Side-chain substitutions in a minibinder against a Paenibacillus alpha-beta barrel protein

The starting design is a 94-residue minibinder that rests its first two helices on a mostly helical face of its target, a stress responsive alpha-beta barrel domain-containing protein from Paenibacillus. All structures and outcomes described here are computed, and none comes from an assay.

Target sequence: MLINNLLIKLKDNSPEIRDRVRETLLGMRGQIESLAGIEVREDVRTGQSPFDLMLITRYGSMEDYQAYLTHPKHVEVSTFMQTVIESGASLLYED

Starting binder sequence: SLFLFGQIVAAMESLLKKIVAKFKAGDESELPKLIKKTRDLIEFYKTLGRNMRDYIKITDSESDIEEIREYLKVFKKRIAILEKVLARLERRAQ

In silico complex, binder last:
Amino acid sequence: MLINNLLIKLKDNSPEIRDRVRETLLGMRGQIESLAGIEVREDVRTGQSPFDLMLITRYGSMEDYQAYLTHPKHVEVSTFMQTVIESGASLLYED
Amino acid sequence: SLFLFGQIVAAMESLLKKIVAKFKAGDESELPKLIKKTRDLIEFYKTLGRNMRDYIKITDSESDIEEIREYLKVFKKRIAILEKVLARLERRAQ
Repeated sequence: MLINNLLIKLKDNSPEIRDRVRETLLGMRGQIESLAGIEVREDVRTGQSPFDLMLITRYGSMEDYQAYLTHPKHVEVSTFMQTVIESGASLLYED
Repeated sequence: SLFLFGQIVAAMESLLKKIVAKFKAGDESELPKLIKKTRDLIEFYKTLGRNMRDYIKITDSESDIEEIREYLKVFKKRIAILEKVLARLERRAQ
């Protein structure tokens, strides 16, 4: 199982934007055959944290990861995310 | 930064390299699948290009705008290559 942890810092971490982001990301669940799992975690600190959210995605193989990246639903979601993200960091690993 | 767009572009470039390699090698196994992958990638470059142009309209980052303009120049060249490949693949399938 291949896992990506994507740490996300939002330009605006208001509850409204954070909730919209969580819903948009989780909306990919069940929409992309190569996406075996998706979770969103939120930083518990209020205030000045280096990141606000973590997206956890799971794939059956590197081939599935590549199919996810180029899937139209993922591109749509990523285009929205590009408008709200300040910075991100990704770690892709096997379990 | 354009971190998310960059990851998508890298995946697209990987697909392009595989298509071109099979075309140059004369690999005709599963020709209908190769044609479909080529068509899909052309449309994908066009779709991402449109999304990047939409992002330009709402960002005030001059460095992001400049980076996207460079992506769009590359996309135009990639589409041209893939359209030539597609035309040749389609003729072989007739």

The binder's first helix makes most of the contact, extending from target strand residue L6 past Q82 to L69. Its second helix lies against target T70, V75, T79, Q82 and T83. Each variant is built on and compared with the current lead, initially the starting design, and its substitutions are kept only if it takes over that role.

F5W enlarges a first-helix ring that lies against target T79 and Q82. Its predicted binding matches that of the current lead, so F5 stays. Tryptophan keeps both contacts and hydrogen-bonds to T79, but binder positions 4 and 5 lose their backbone hydrogen bonds to Q82. The gain and the losses may cancel.

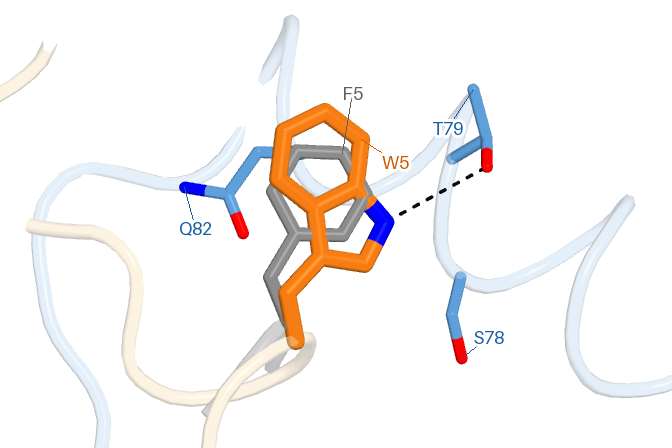
F5W, with the old side chain in gray, the new one in orange and target S78, T79 and Q82 in blue. Throughout, dashed lines are the polar contacts of just the one model drawn; some don't hold up in repeat predictions, and the text doesn't count them.

F3V+F5V shrinks that same ring along with binder F3, which contacts target L6. The modelled result is a loss in affinity. V3 meets target G88 instead, V5 retains only Q82, and the backbone hydrogen bonds to Q82 disappear. Despite new hydrogen bonds from binder Q7 and Y55, valine appears too short at one or both positions.

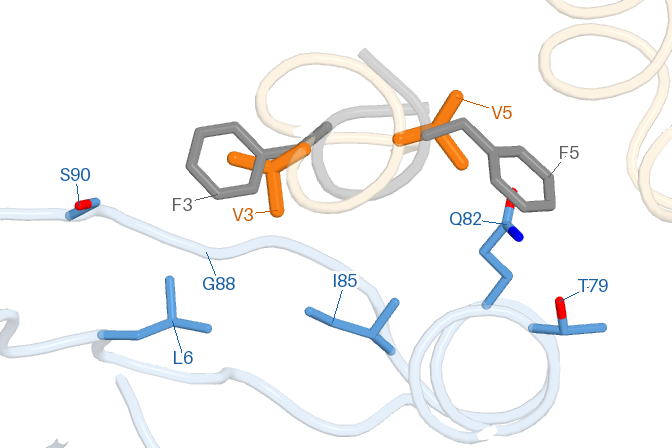
F3V+F5V beside target L6, T79, Q82 and G88.

N51Q lengthens a second-helix amide that touches and hydrogen-bonds to target T79. With it, the binder is predicted to grip the target less well. Glutamine preserves the hydrogen bond and moves its packing to target V75, a small change that does not readily explain the loss.

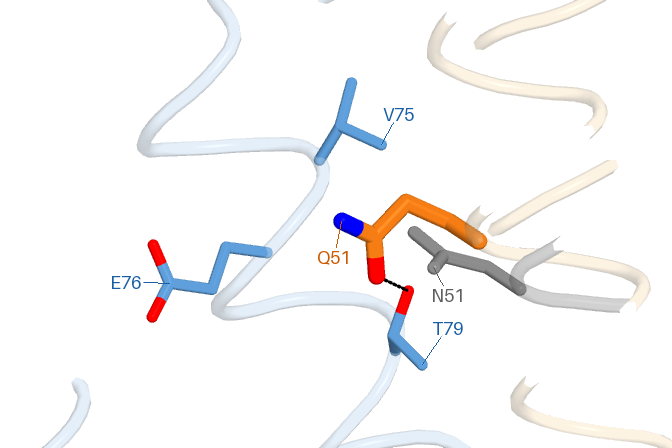
N51Q beside target V75, E76 and T79.

L4K replaces a first-helix leucine nestled among target M81, Q82 and I85. In this variant the computed interaction is greatly weakened, and the binder cannot be placed reliably. The likely cause is the cost of burying a charged group against methionine and isoleucine, which cannot replace the water it sheds.

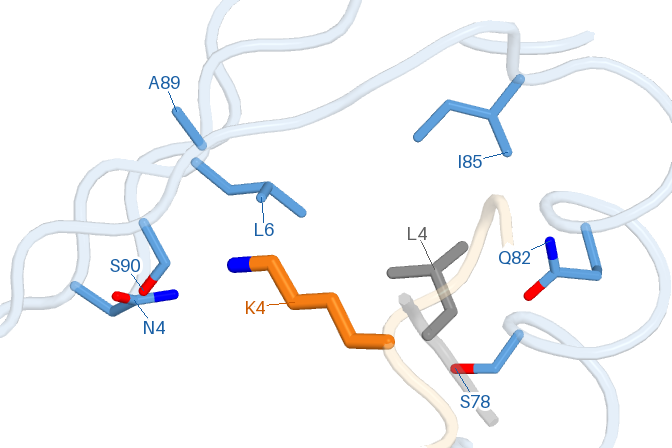
L4K laid onto the earlier design's pose, near target L6, S78, Q82 and I85.

L4I+N51H exchanges that leucine for its isomer and puts a ring in place of the amide facing target T79. If tested, it is expected to come out ahead, and it becomes the current lead. I4 keeps the leucine's partners and adds target S78, while H51 spans target V75, E76 and T79 with the hydrogen bond intact. Broader packing plausibly helps, though neither substitution can be credited alone.

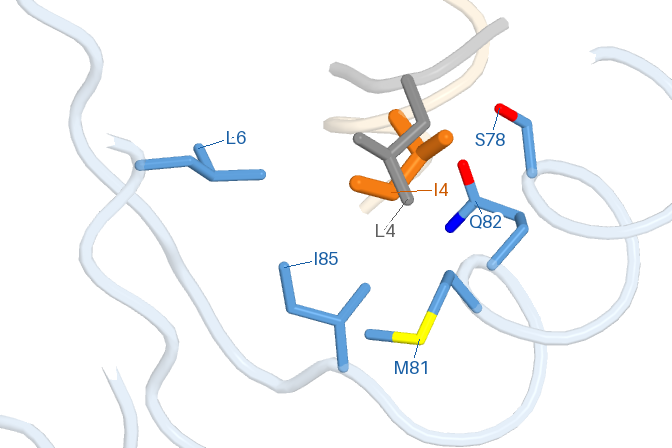
L4I beside target S78, M81, Q82 and I85.

F44V+L48D alters the second helix, where F44 covers target T70 and V75 and L48 grazes V75. The pair is a predicted setback. V44 reaches only T70, and D48 remains at the margin of V75. The smaller side chain could be responsible, as could a carboxylate beside a nonpolar valine, and this variant does not separate them.

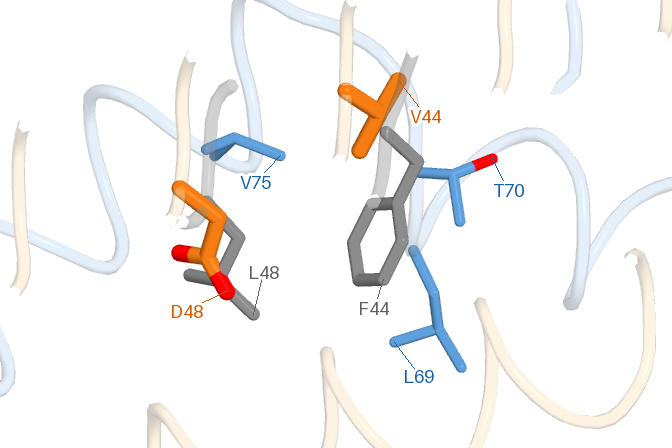
F44V+L48D beside target L69, T70 and V75.

S1I+F3K changes the terminal serine, whose backbone bonds to target Q82, and the ring now lying on target L6, I85 and G88. In the prediction it falls far short of the current lead. No dependable bound arrangement emerges. Lysine probably suits this nonpolar patch poorly, although S1I may contribute.

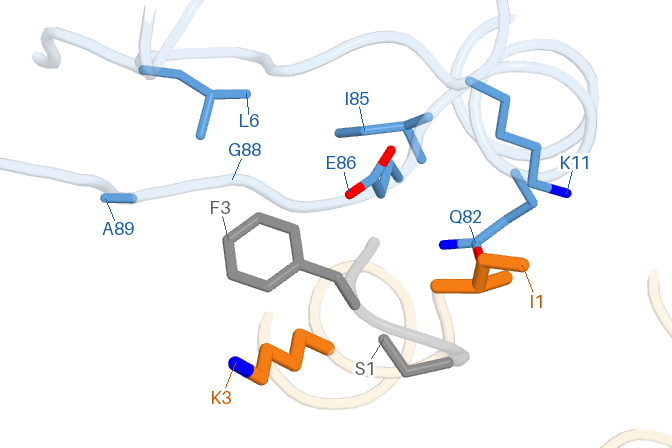
S1I+F3K with target L6, Q82, I85 and G88.

F3V+A11G trims the same ring and removes a first-helix methyl group that only brushes target L69. The model indicates a large loss in affinity. V3 holds on to target G88 but not L6 or I85, while G11 stays peripheral. Lost nonpolar packing and glycine's tendency to loosen a helix are both plausible causes.

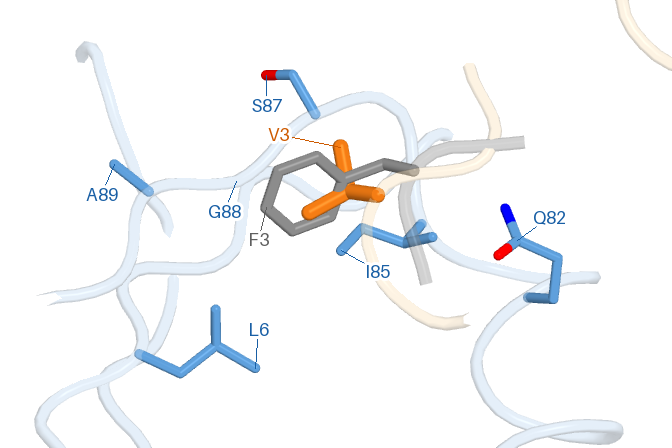
F3V beside target L6, I85, G88 and A89.

I4F+Q7M places a ring at the site bounded by target S78, M81, Q82 and I85, and replaces a first-helix glutamine that skims target S90. This binder is predicted to grip better and becomes the current lead. F4 trades packing against Q82 for target L6, and neighbouring binder F3 gains target A89 and a backbone hydrogen bond to Q82. M7 makes only glancing contact with target L6 and L69. The ring's longer reach is therefore the more obvious explanation, but its effect is not isolated.

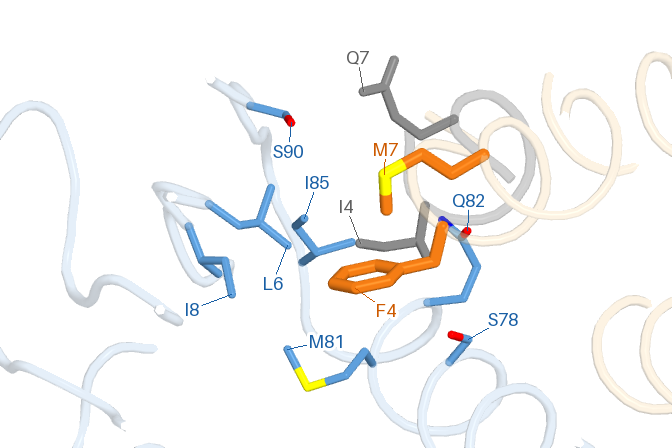
I4F+Q7M beside target L6, S78, M81, I85 and S90.

L2P+Y55L changes a loop leucine resting on target Q82 and a second-helix tyrosine covering target Q82 and T83. The modelled interaction is weakened. P2 scarcely reaches Q82, L55 misses T83, and hydrogen bonds from binder F5 and H51 are lost. Proline may constrain the terminus unfavourably, or leucine may be too short to replace the ring.

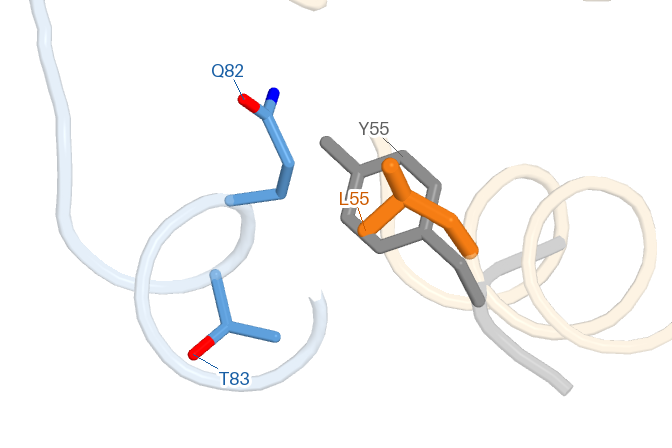
Y55L beside target Q82 and T83.

F5N puts a small amide in place of the ring over target T79 and Q82. It is expected to finish far behind the current lead. N5 hydrogen-bonds to Q82 but supplies none of the former packing, and binder S1, L2 and F3 lose their interactions with Q82. A large ring here seems to support the whole terminal segment, consistent with the tolerance of tryptophan.

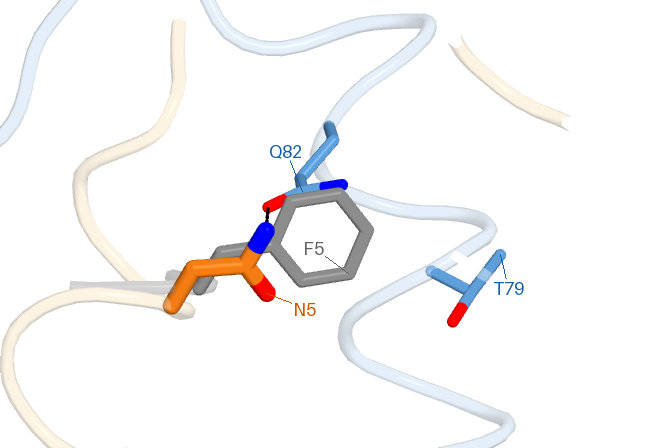
F5N beside target T79 and Q82.

I8T introduces a hydroxyl where the binder's first helix meets target H74 and V75. The prediction is a setback. T8 turns to target L69 and T70, hydrogen-bonding to the L69 backbone. That bond apparently does not repay the lost nonpolar contact, perhaps because both partners could already bond to water.

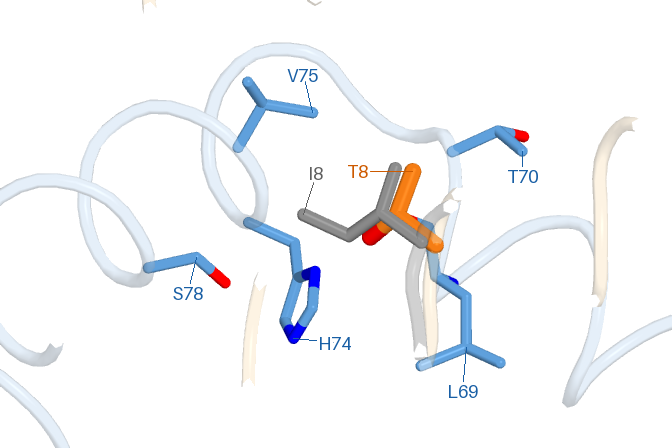
Binder I8T beside target L69, T70, H74 and V75.

F44G removes the side chain covering target T70 and V75. It outperforms the current lead in predicted binding and replaces it. G44 has no persistent contact with the target, so the contacts do not explain the gain. The ring is evidently dispensable in this lead, which suggests that the earlier F44V+L48D loss owes more to the residues introduced than to its removal.

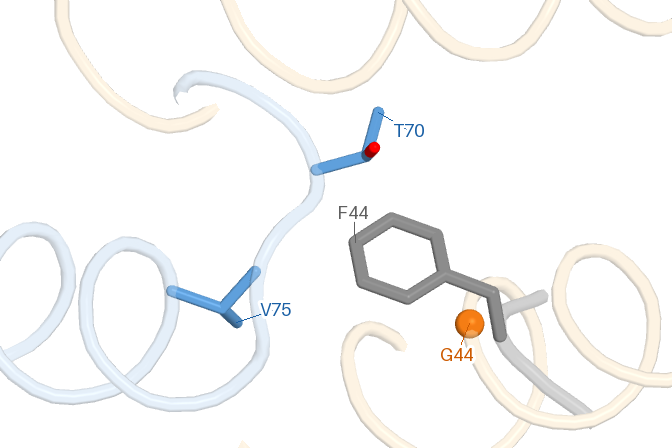
F44G beside target T70 and V75.

A11L enlarges an alanine that, in the current lead, sits directly against target L69. The computed affinity drops sharply. Leucine keeps L69 and also reaches target Q66, so lost contact is not the explanation. Its bulk may instead keep the first helix from seating closely.

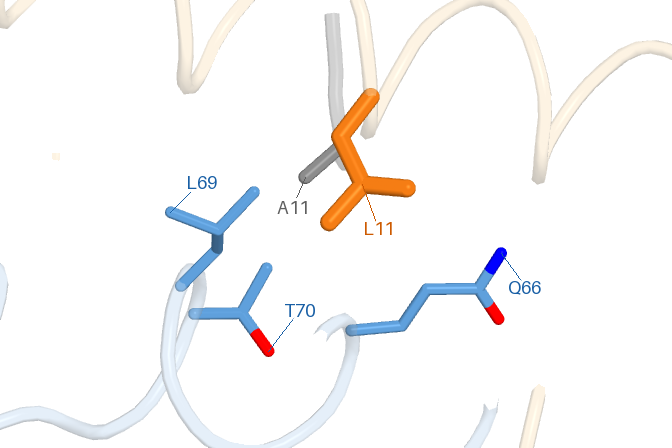
A11L beside target Q66, L69 and T70.

F4V+M12S shrinks the ring lodged among target L6, S78, M81 and I85, together with a methionine at the fringe of target T70. The binder's predicted grip is much poorer. V4 only skims target S78 and Q82, S12 remains marginal, and the binder shifts, with F3 leaving target L6. This suggests that F4 anchors the helix, although M12S may share the blame.

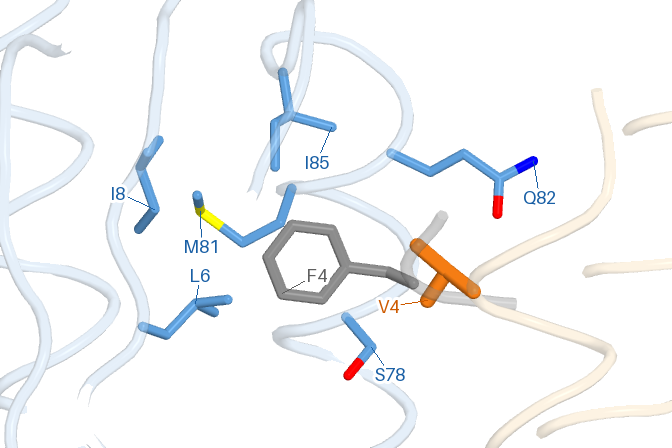
F4V beside target L6, S78, M81 and I85.

F3H substitutes a smaller, polar ring for the one spread over target L6, I85, G88 and A89. The interaction is strongly weakened in the model. Histidine retains only L6 and loses the backbone hydrogen bond to target Q82. Taken with the valine and lysine variants, this implies that the patch needs both size and hydrophobicity.

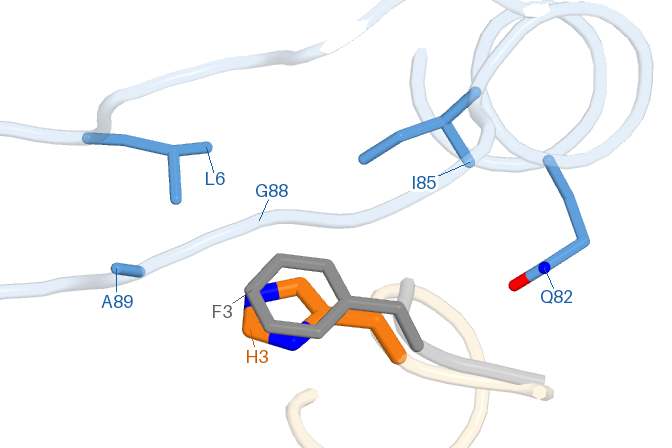
F3H beside target L6, Q82, I85, G88 and A89.

F4Y+L15F adds a hydroxyl to the ring beside target L6 and M81, and enlarges a first-helix leucine touching target T70. The variant is expected to trail the current lead by a wide margin. Y4 hydrogen-bonds to target H74 but leaves L6, while F15 contacts target Q66 in place of T70. The hydroxyl may draw the ring out of its nonpolar seat, or F15 may fit poorly.

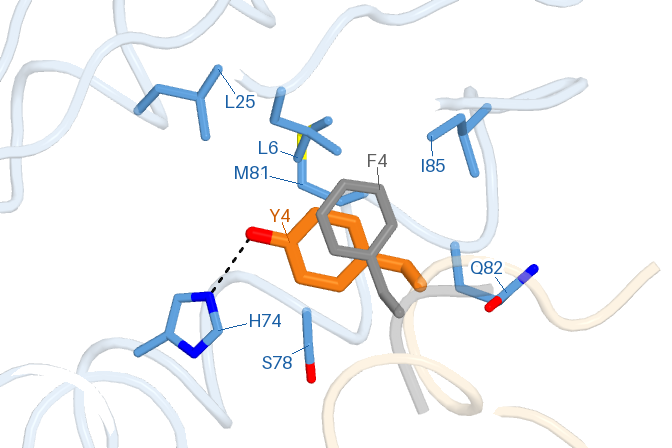
F4Y beside target L6, H74, S78, M81 and I85.

The best design overall carries L4F+Q7M+F44G+N51H, with position 4 having passed through isoleucine. It is predicted to bind far better than the starting design, and its interface is modelled with confidence.

Final binder sequence: SLFFFGMIVAAMESLLKKIVAKFKAGDESELPKLIKKTRDLIEGYKTLGRHMRDYIKITDSESDIEEIREYLKVFKKRIAILEKVLARLERRAQ

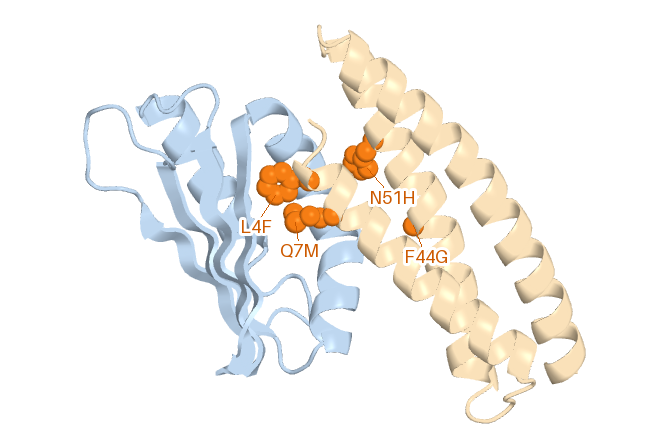
The final complex, with the target in pale blue, the binder in pale orange and side chains that differ from the start as orange spheres.

Against this target, the predictions favor large hydrophobic rings at binder positions 3, 4 and 5. F3 covers target L6, I85, G88 and A89, F4 fits among target L6, S78, M81 and I85, and F5, for which tryptophan can stand in, lies over target T79 and Q82. Their backbones, with that of S1, hydrogen-bond to Q82. Further along the binder, the preference is for nonpolar I8 against target H74 and V75 and small A11 against target L69, with L15 resting on target T70. On the second helix, H51 bonds to target T79 and Y55 covers target Q82 and T83, though neither residue is assessed alone, while position 44 needs no side chain.

The predictions disfavor charged, polar or shortened side chains in the aromatic cluster, added bulk at position 11 and glutamine at position 51. They also argue against giving up nonpolar packing at positions 4, 5 or 8 in exchange for a new hydrogen bond.